# Designing a minibinder against an EscG/YscG/SsaH family co-chaperone

The target is an EscG/YscG/SsaH family type III secretion system needle protein co-chaperone from Burkholderiaceae.

Target sequence: MTQIDRASRCLLIQAAFAAVNHRLKPQIEAMIVILPSLIDDERDRELCRAVLLYGLERNIEALSHIGERQDPEARAVRVLITGGHAGDVAHVANP

Starting binder sequence: MSREELLLLIGLLILKKIFGDEAEELIEEEEDYEEFEGLIAKRIEKRIEELKEKYEEEDDEEVKAEFEAMALLASIAKGIKKQEKEQ

All structures and outcomes described here come from computational prediction, and none has been confirmed by experiment.

## Helix 2 and the end of helix 4

The first variant makes the replacement G79L in the binder's helix 4, and it is predicted to be tolerated, with no clear change. Glycine only grazes target L24, whereas leucine rests against target L24 and Q27. Several contacts fade elsewhere, including that of binder I10 with target F17, which may offset the added surface. The starting design remains the template, the best design so far, on which each variant is built.

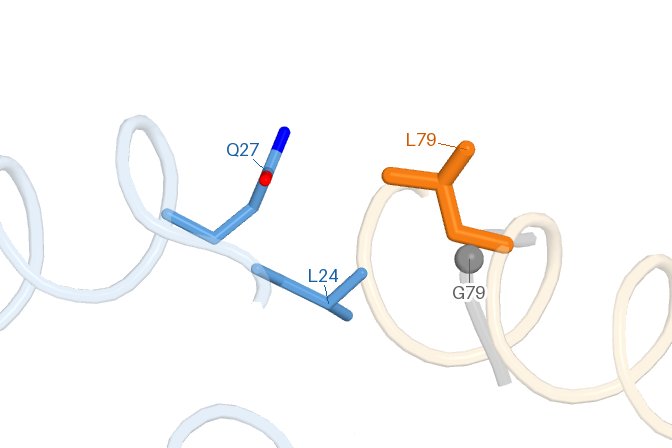
G79L beside target L24 and Q27, with the old side chain in gray, the new one in orange and target residues in blue. Throughout, dashed lines are the polar contacts of just the one model drawn; a bond that most other predictions lack is treated as absent in the text.

I27L, E28D and Q83E together are also predicted to be tolerated, leaving the template as it is. Binder positions 27 and 28, in helix 2, have little or no contact with the target before or after. At position 83, glutamate keeps glutamine's hydrogen bond to the target H22 side chain but loses the one to its backbone, which therefore looks dispensable.

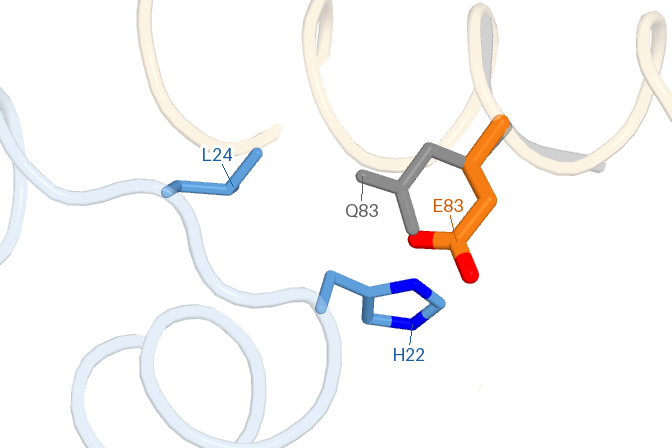
Q83E with target H22 and L24.

The combination of L26I, Q83K and E84K is predicted to be advantageous. Binder position 26 gives up target A7 and C10 for a faint touch on Q14. K83 forms neither of glutamine's hydrogen bonds and instead lies along target H22 and L24, as lysine's long aliphatic stem allows. Position 84 makes no lasting contact as either residue. These contacts do not single out a cause, and all three replacements enter the template.

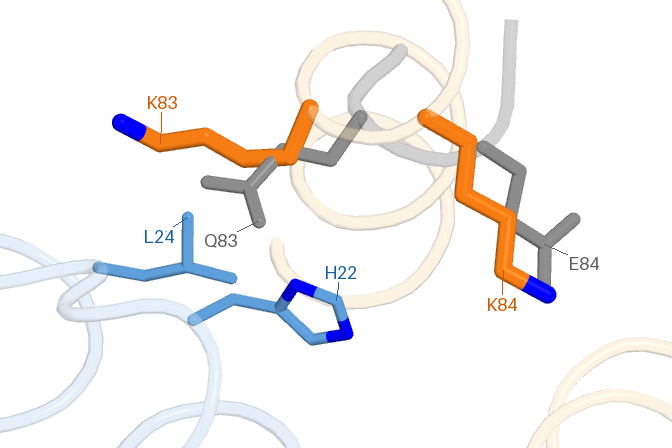
Q83K and E84K near target H22 and L24.

## Helix 1 and the target surface around F17 and Q14

Pairing I10E with Y33F is predicted to be damaging, and neither is kept. Binder I10 sits among target F17, A76, V77 and L80, while glutamate retains only A76. A carboxylate is costly to strip of water and finds no partner in such a nonpolar patch, making it the likelier culprit. However, binder position 33 also loosens against target N21 when it loses its hydroxyl, so the blame cannot be settled.

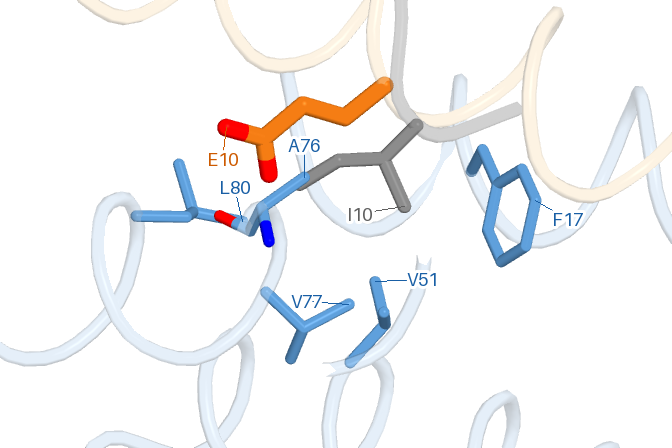
I10E with target F17, V51, A76, V77 and L80.

For L15F, I40F and E66K, the prediction is severely damaging. Binder F15 keeps target C10 and Q14 but loses I13, and binder F40 keeps target A15 but loses Q14, suggesting that rigid rings fit less well than the aliphatic side chains. E66K removes a like-charge pairing with target D5, which sounds helpful, but it also removes hydrogen bonds to the target D5 backbone and S8. The variant is dropped.

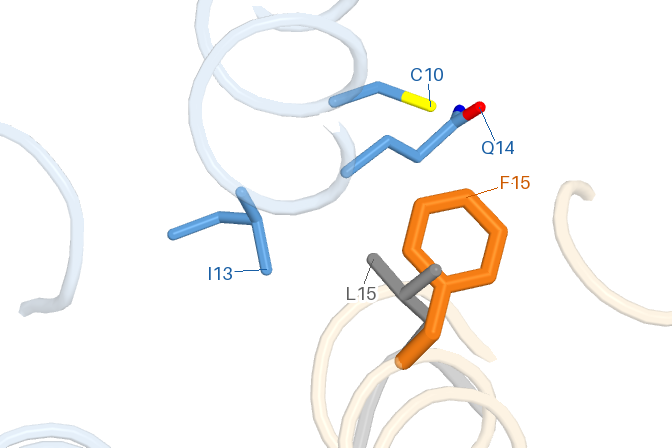
L15F with target C10, I13 and Q14.

A variant carrying I14L, I40L and L72S is predicted to be damaging and is set aside. Binder position 14 trades target C48 for F17 while holding L47, and position 40 keeps its partners. The greatest change is in helix 4, where binder L72 covers target Q27, A30, M31 and I34, but serine just brushes I34. Uncovering this largely hydrophobic patch is a plausible cause.

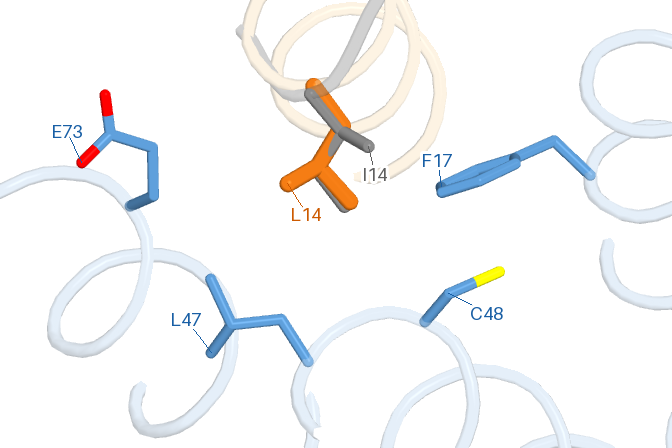
I14L with target F17, L47, C48 and E73.

## Helix 4 and the loop before it

On its own, I80H is predicted to be strongly damaging. Binder I80 lies against target H22, but with histidine the complex cannot be modelled with confidence, so no new contacts can be read from it. A compact nonpolar side chain may suit this spot better than a polar ring, though that remains a guess. The template keeps I80.

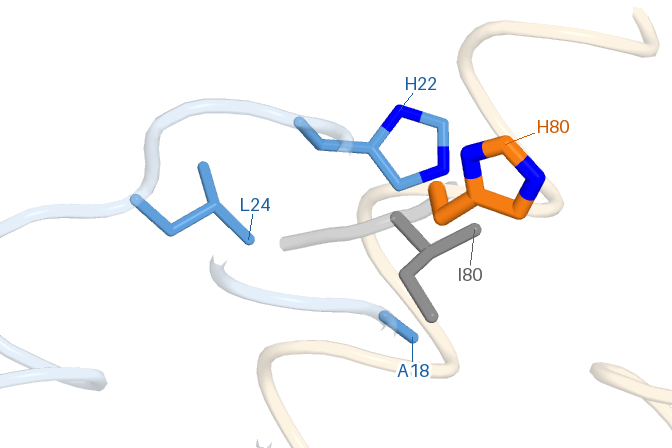
I80H with target A18, H22 and L24.

E57D in the loop and A77K in helix 4 are jointly predicted to be advantageous, and both are carried forward. Neither binder position engages the target before or after. Nearby, binder A69 shifts from target L12 to I4, while binder L72 picks up target L12. The contacts offer no direct explanation, although a small adjustment of helix 4 is possible.

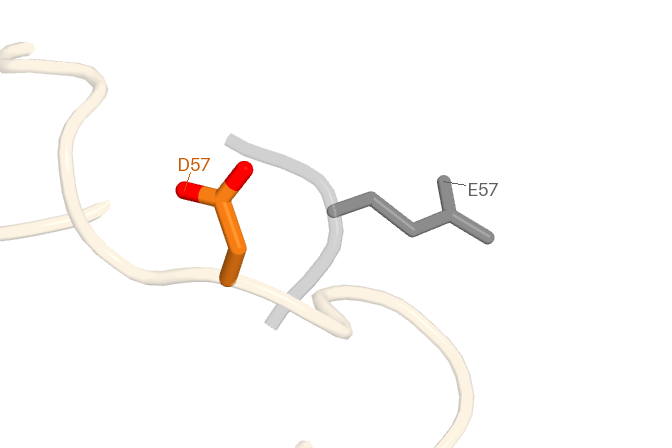
E57D, with no target residue close enough to be drawn.

## The target's N-terminal region

L15D, K17A and E66Q prove damaging in the prediction, so the template stands. Binder D15 gains a hydrogen bond to target Q14 but leaves the hydrophobic I13. K17A removes the salt bridge with target D44. Binder Q66 relieves the like-charge pairing with target D5 and still bonds to the backbone there, yet loses the hydrogen bond to S8. Each replacement sacrifices something, and their shares cannot be separated.

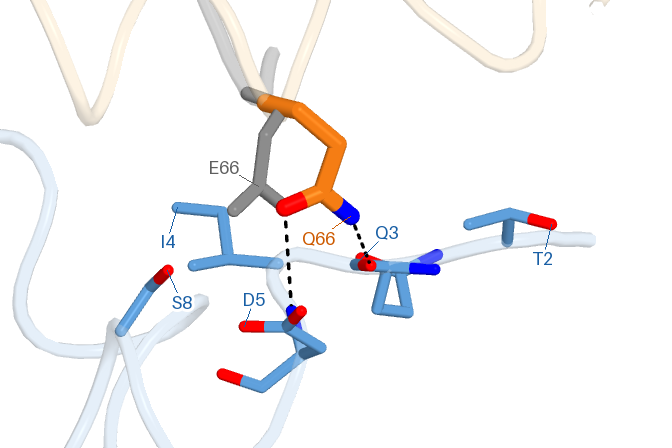
E66Q with target T2, Q3, I4, D5 and S8.

The set E22D, V63A and F67K is predicted to be advantageous and becomes part of the template. In helix 2, the shorter binder D22 preserves the salt bridge with target R6, though it no longer lies along that side chain. Binder positions 63 and 67 stay clear of the target. Binder L7 regains contact with target L80, but the source of the improvement is unclear.

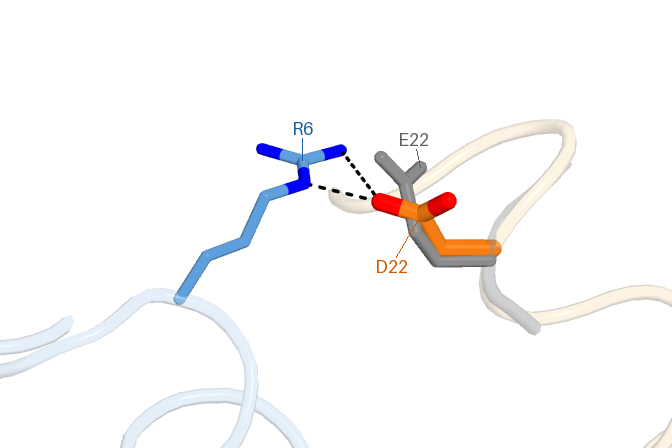
E22D with target R6.

## Helices 1 and 3

With L7I, R47V and K83E, the variant is predicted to be heavily damaging and is discarded. Binder I7 trades target V20 for F17. In helix 3, valine keeps the contact with target L11 but cannot reproduce binder R47's salt bridge with target D5 or its hydrogen bond to S8. Binder E83 keeps target H22 and loses L24. The polar losses at position 47 are conspicuous, although nothing isolates them.

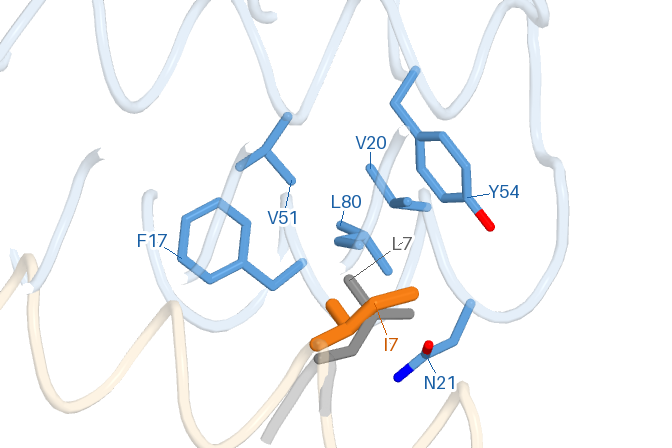
L7I with target F17, V20, N21, V51, Y54 and L80.

L6I, R47K and A69I are likewise predicted to be very damaging, and none is retained. Here binder K47 preserves both polar links, to target D5 and S8, so keeping them does not guarantee a good result. Binder I6 loses target V79, while the bulkier I69 presses on target I4 and L12. Binder E66 loses target I4, and binder I10 loses target F17. Crowding at position 69 might shift the binder, but the cause is uncertain.

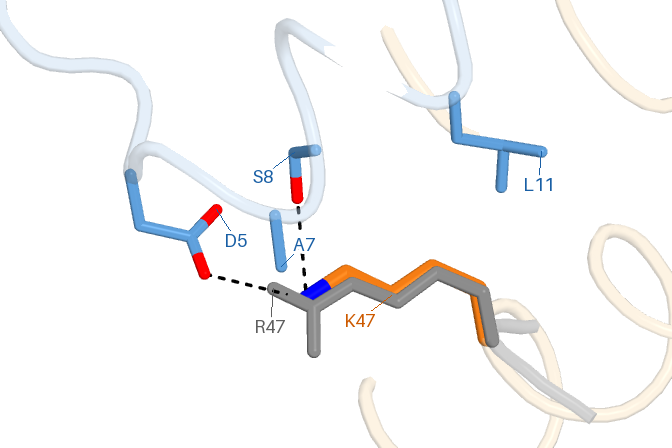
R47K with target D5, A7, S8 and L11.

The replacements L7D, I18Y and I44M are predicted to be sharply damaging and are not adopted. Binder D7 keeps target L80 but abandons V20 and N21, and brings a charge to a mostly nonpolar surface. Binder Y18 keeps target I39 and D44 and adds a hydrogen bond to the target L38 backbone, while binder M44 stays on target L11. Binder I10 and I14 lose target F17 and C48, respectively, suggesting that helix 1 is less well seated.

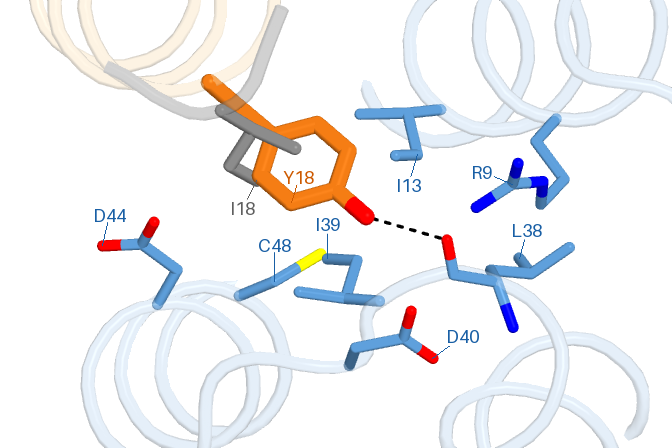
I18Y with target R9, I13, L38, I39, D40, D44 and C48.

I48K alone is predicted to be advantageous and joins the template. Neither side chain at this helix 3 position has a persistent target contact, so the effect is probably indirect. Hydrogen bonds appear from binder E4 to target N21, and from the backbones of binder I18 and F36 to target R6 and Q14. Other contacts lapse, including binder I44 with target L11. Lysine may subtly change how the helices settle.

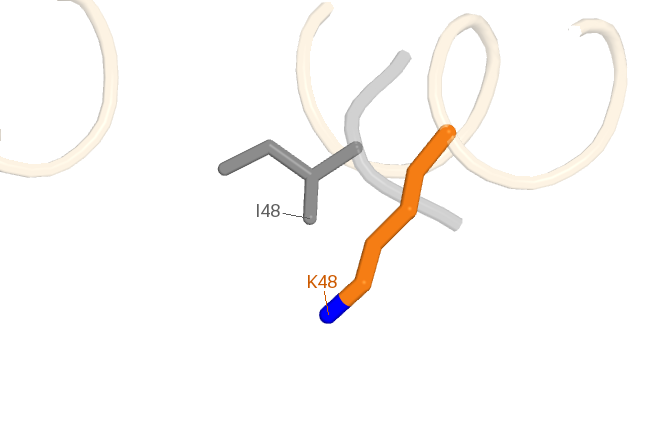
I48K, with no target residue near enough to be shown.

## The target surface from L80 to R6

Trimming helix 1 with L6V is predicted to be tolerated, with essentially no change. Valine keeps target L80 and exchanges V79 for V89, so a smaller hydrophobic residue seems adequate here. This also hints that losing target V79 did not by itself undo the earlier L6I variant. The template retains L6.

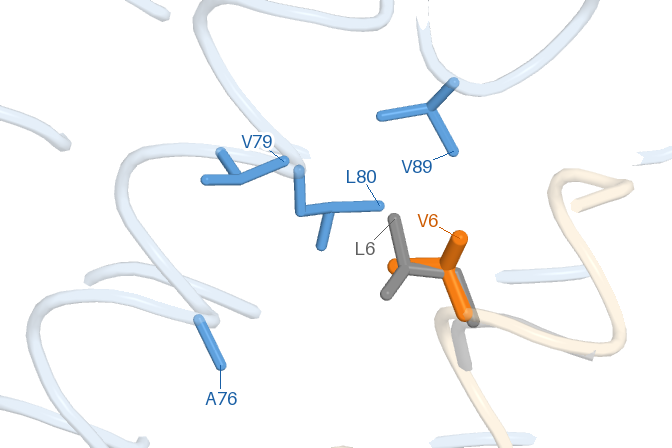
L6V with target A76, V79, L80 and V89.

The single replacement R43F is predicted to be severely damaging. Binder R43 rests on target L11 while hydrogen bonding to Q14. Phenylalanine touches target A7, S8 and L11 but cannot make that bond, and the hydrogen bonds from binder R3 and E4 to target N21 disappear as well. The site appears to prefer a flexible stem with a polar tip, and R43 stays.

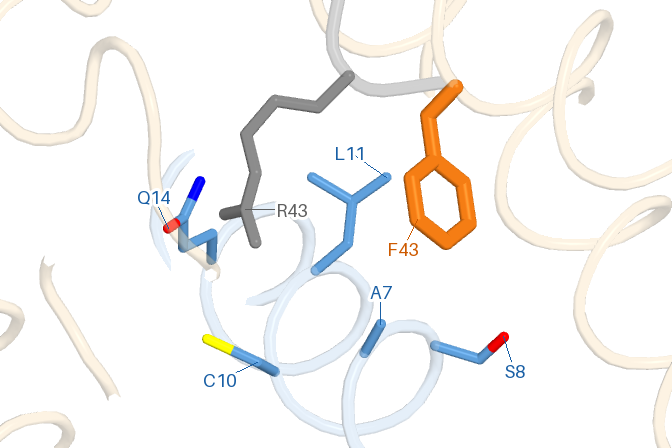
R43F with target A7, S8, C10, L11 and Q14.

Combining E4H, F19Y and R47H is predicted to be strongly damaging, leaving the template unchanged. Binder H4 still hydrogen bonds to target N21, but neighbouring binder R3 no longer does. Binder Y19 reaches the target L38 backbone, at the cost of target I13 and a backbone hydrogen bond to R6. Binder H47 keeps the bond to target S8 but loses the salt bridge with D5. Any of these losses could contribute.

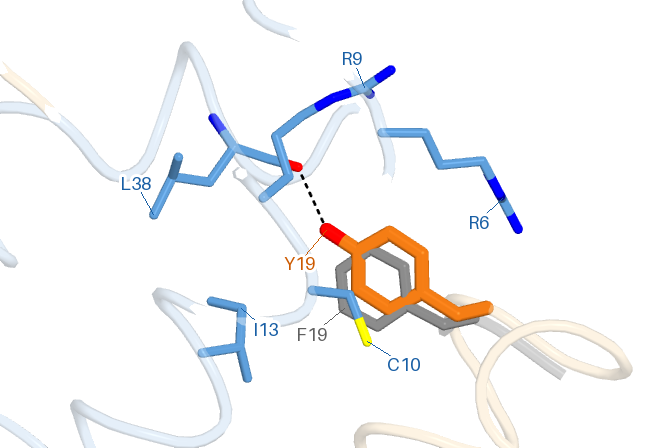
F19Y with target R6, R9, C10, I13 and L38.

L15Y by itself is predicted to be highly damaging and is rejected. Binder L15 lies against target I13 and Q14, whereas tyrosine touches C10 and Q14, and binder R3 and E4 lose their hydrogen bonds to target N21. Phenylalanine, aspartate and tyrosine at position 15 all give up target I13. This suggests that leucine's shape and nonpolar character both matter, though only tyrosine is tested alone.

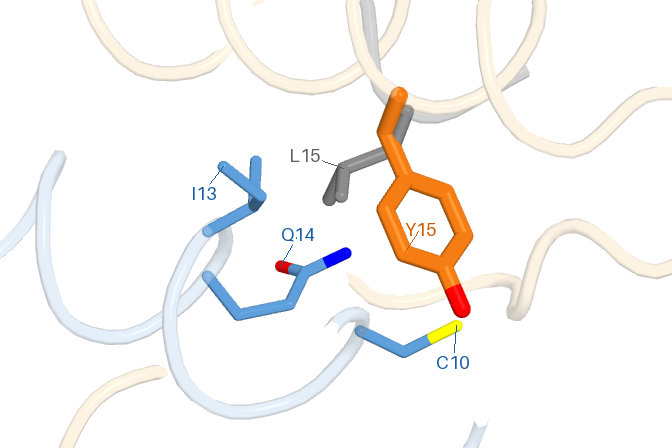
L15Y with target C10, I13 and Q14.

## What this target wants from a binder

The best design is the template that emerges from the I48K variant, carrying E22D, L26I, I48K, E57D, V63A, F67K, A77K, Q83K and E84K. It is predicted to be far better than the starting design, and its interface is modelled with confidence.

Final binder sequence: MSREELLLLIGLLILKKIFGDDAEEIIEEEEDYEEFEGLIAKRIEKRKEELKEKYEDEDDEEAKAEKEAMALLASIKKGIKKKKKEQ

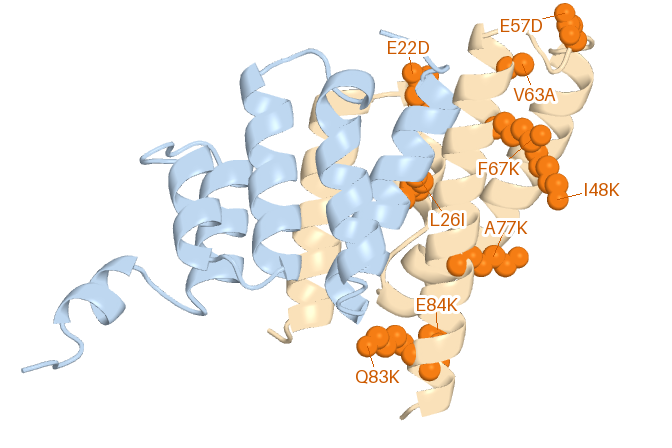
The whole final complex, with the target in pale blue, the binder in pale orange and side chains that differ from the start as orange spheres.

The predictions favor keeping a broad hydrophobic face. In helix 1, binder L7, I10 and I14 cover the target surface formed by F17, L47, C48, A76, V77 and L80, while binder L15 and F19 meet target I13. Binder I40 lies on target Q14 and A15. In helix 4, binder L72 covers the patch around target M31, and binder I80 meets target H22. Branched aliphatic side chains suit most of these sites, with single replacements supporting L15 and, less interpretably, I80.

Around that face, the predictions favor polar partners: binder R43 for target Q14, binder R47 and E66 for target D5 and S8, binder K17 for target D44, and an acid at binder position 22 for target R6. Only R43 is tested in isolation. Binder positions 6, 27, 28, 79 and 83 accept some variation.

The predictions disfavor aromatic rings at binder positions 15 and 43 and histidine at 80. More tentatively, they disfavor acids at 7, 10 and 15 and a small polar residue at 72. Added contacts do not reliably help, and every advantageous variant includes a new lysine at a position with no direct target contact at the time. The modelled gains thus come from leaving the hydrophobic center intact and adjusting its surroundings.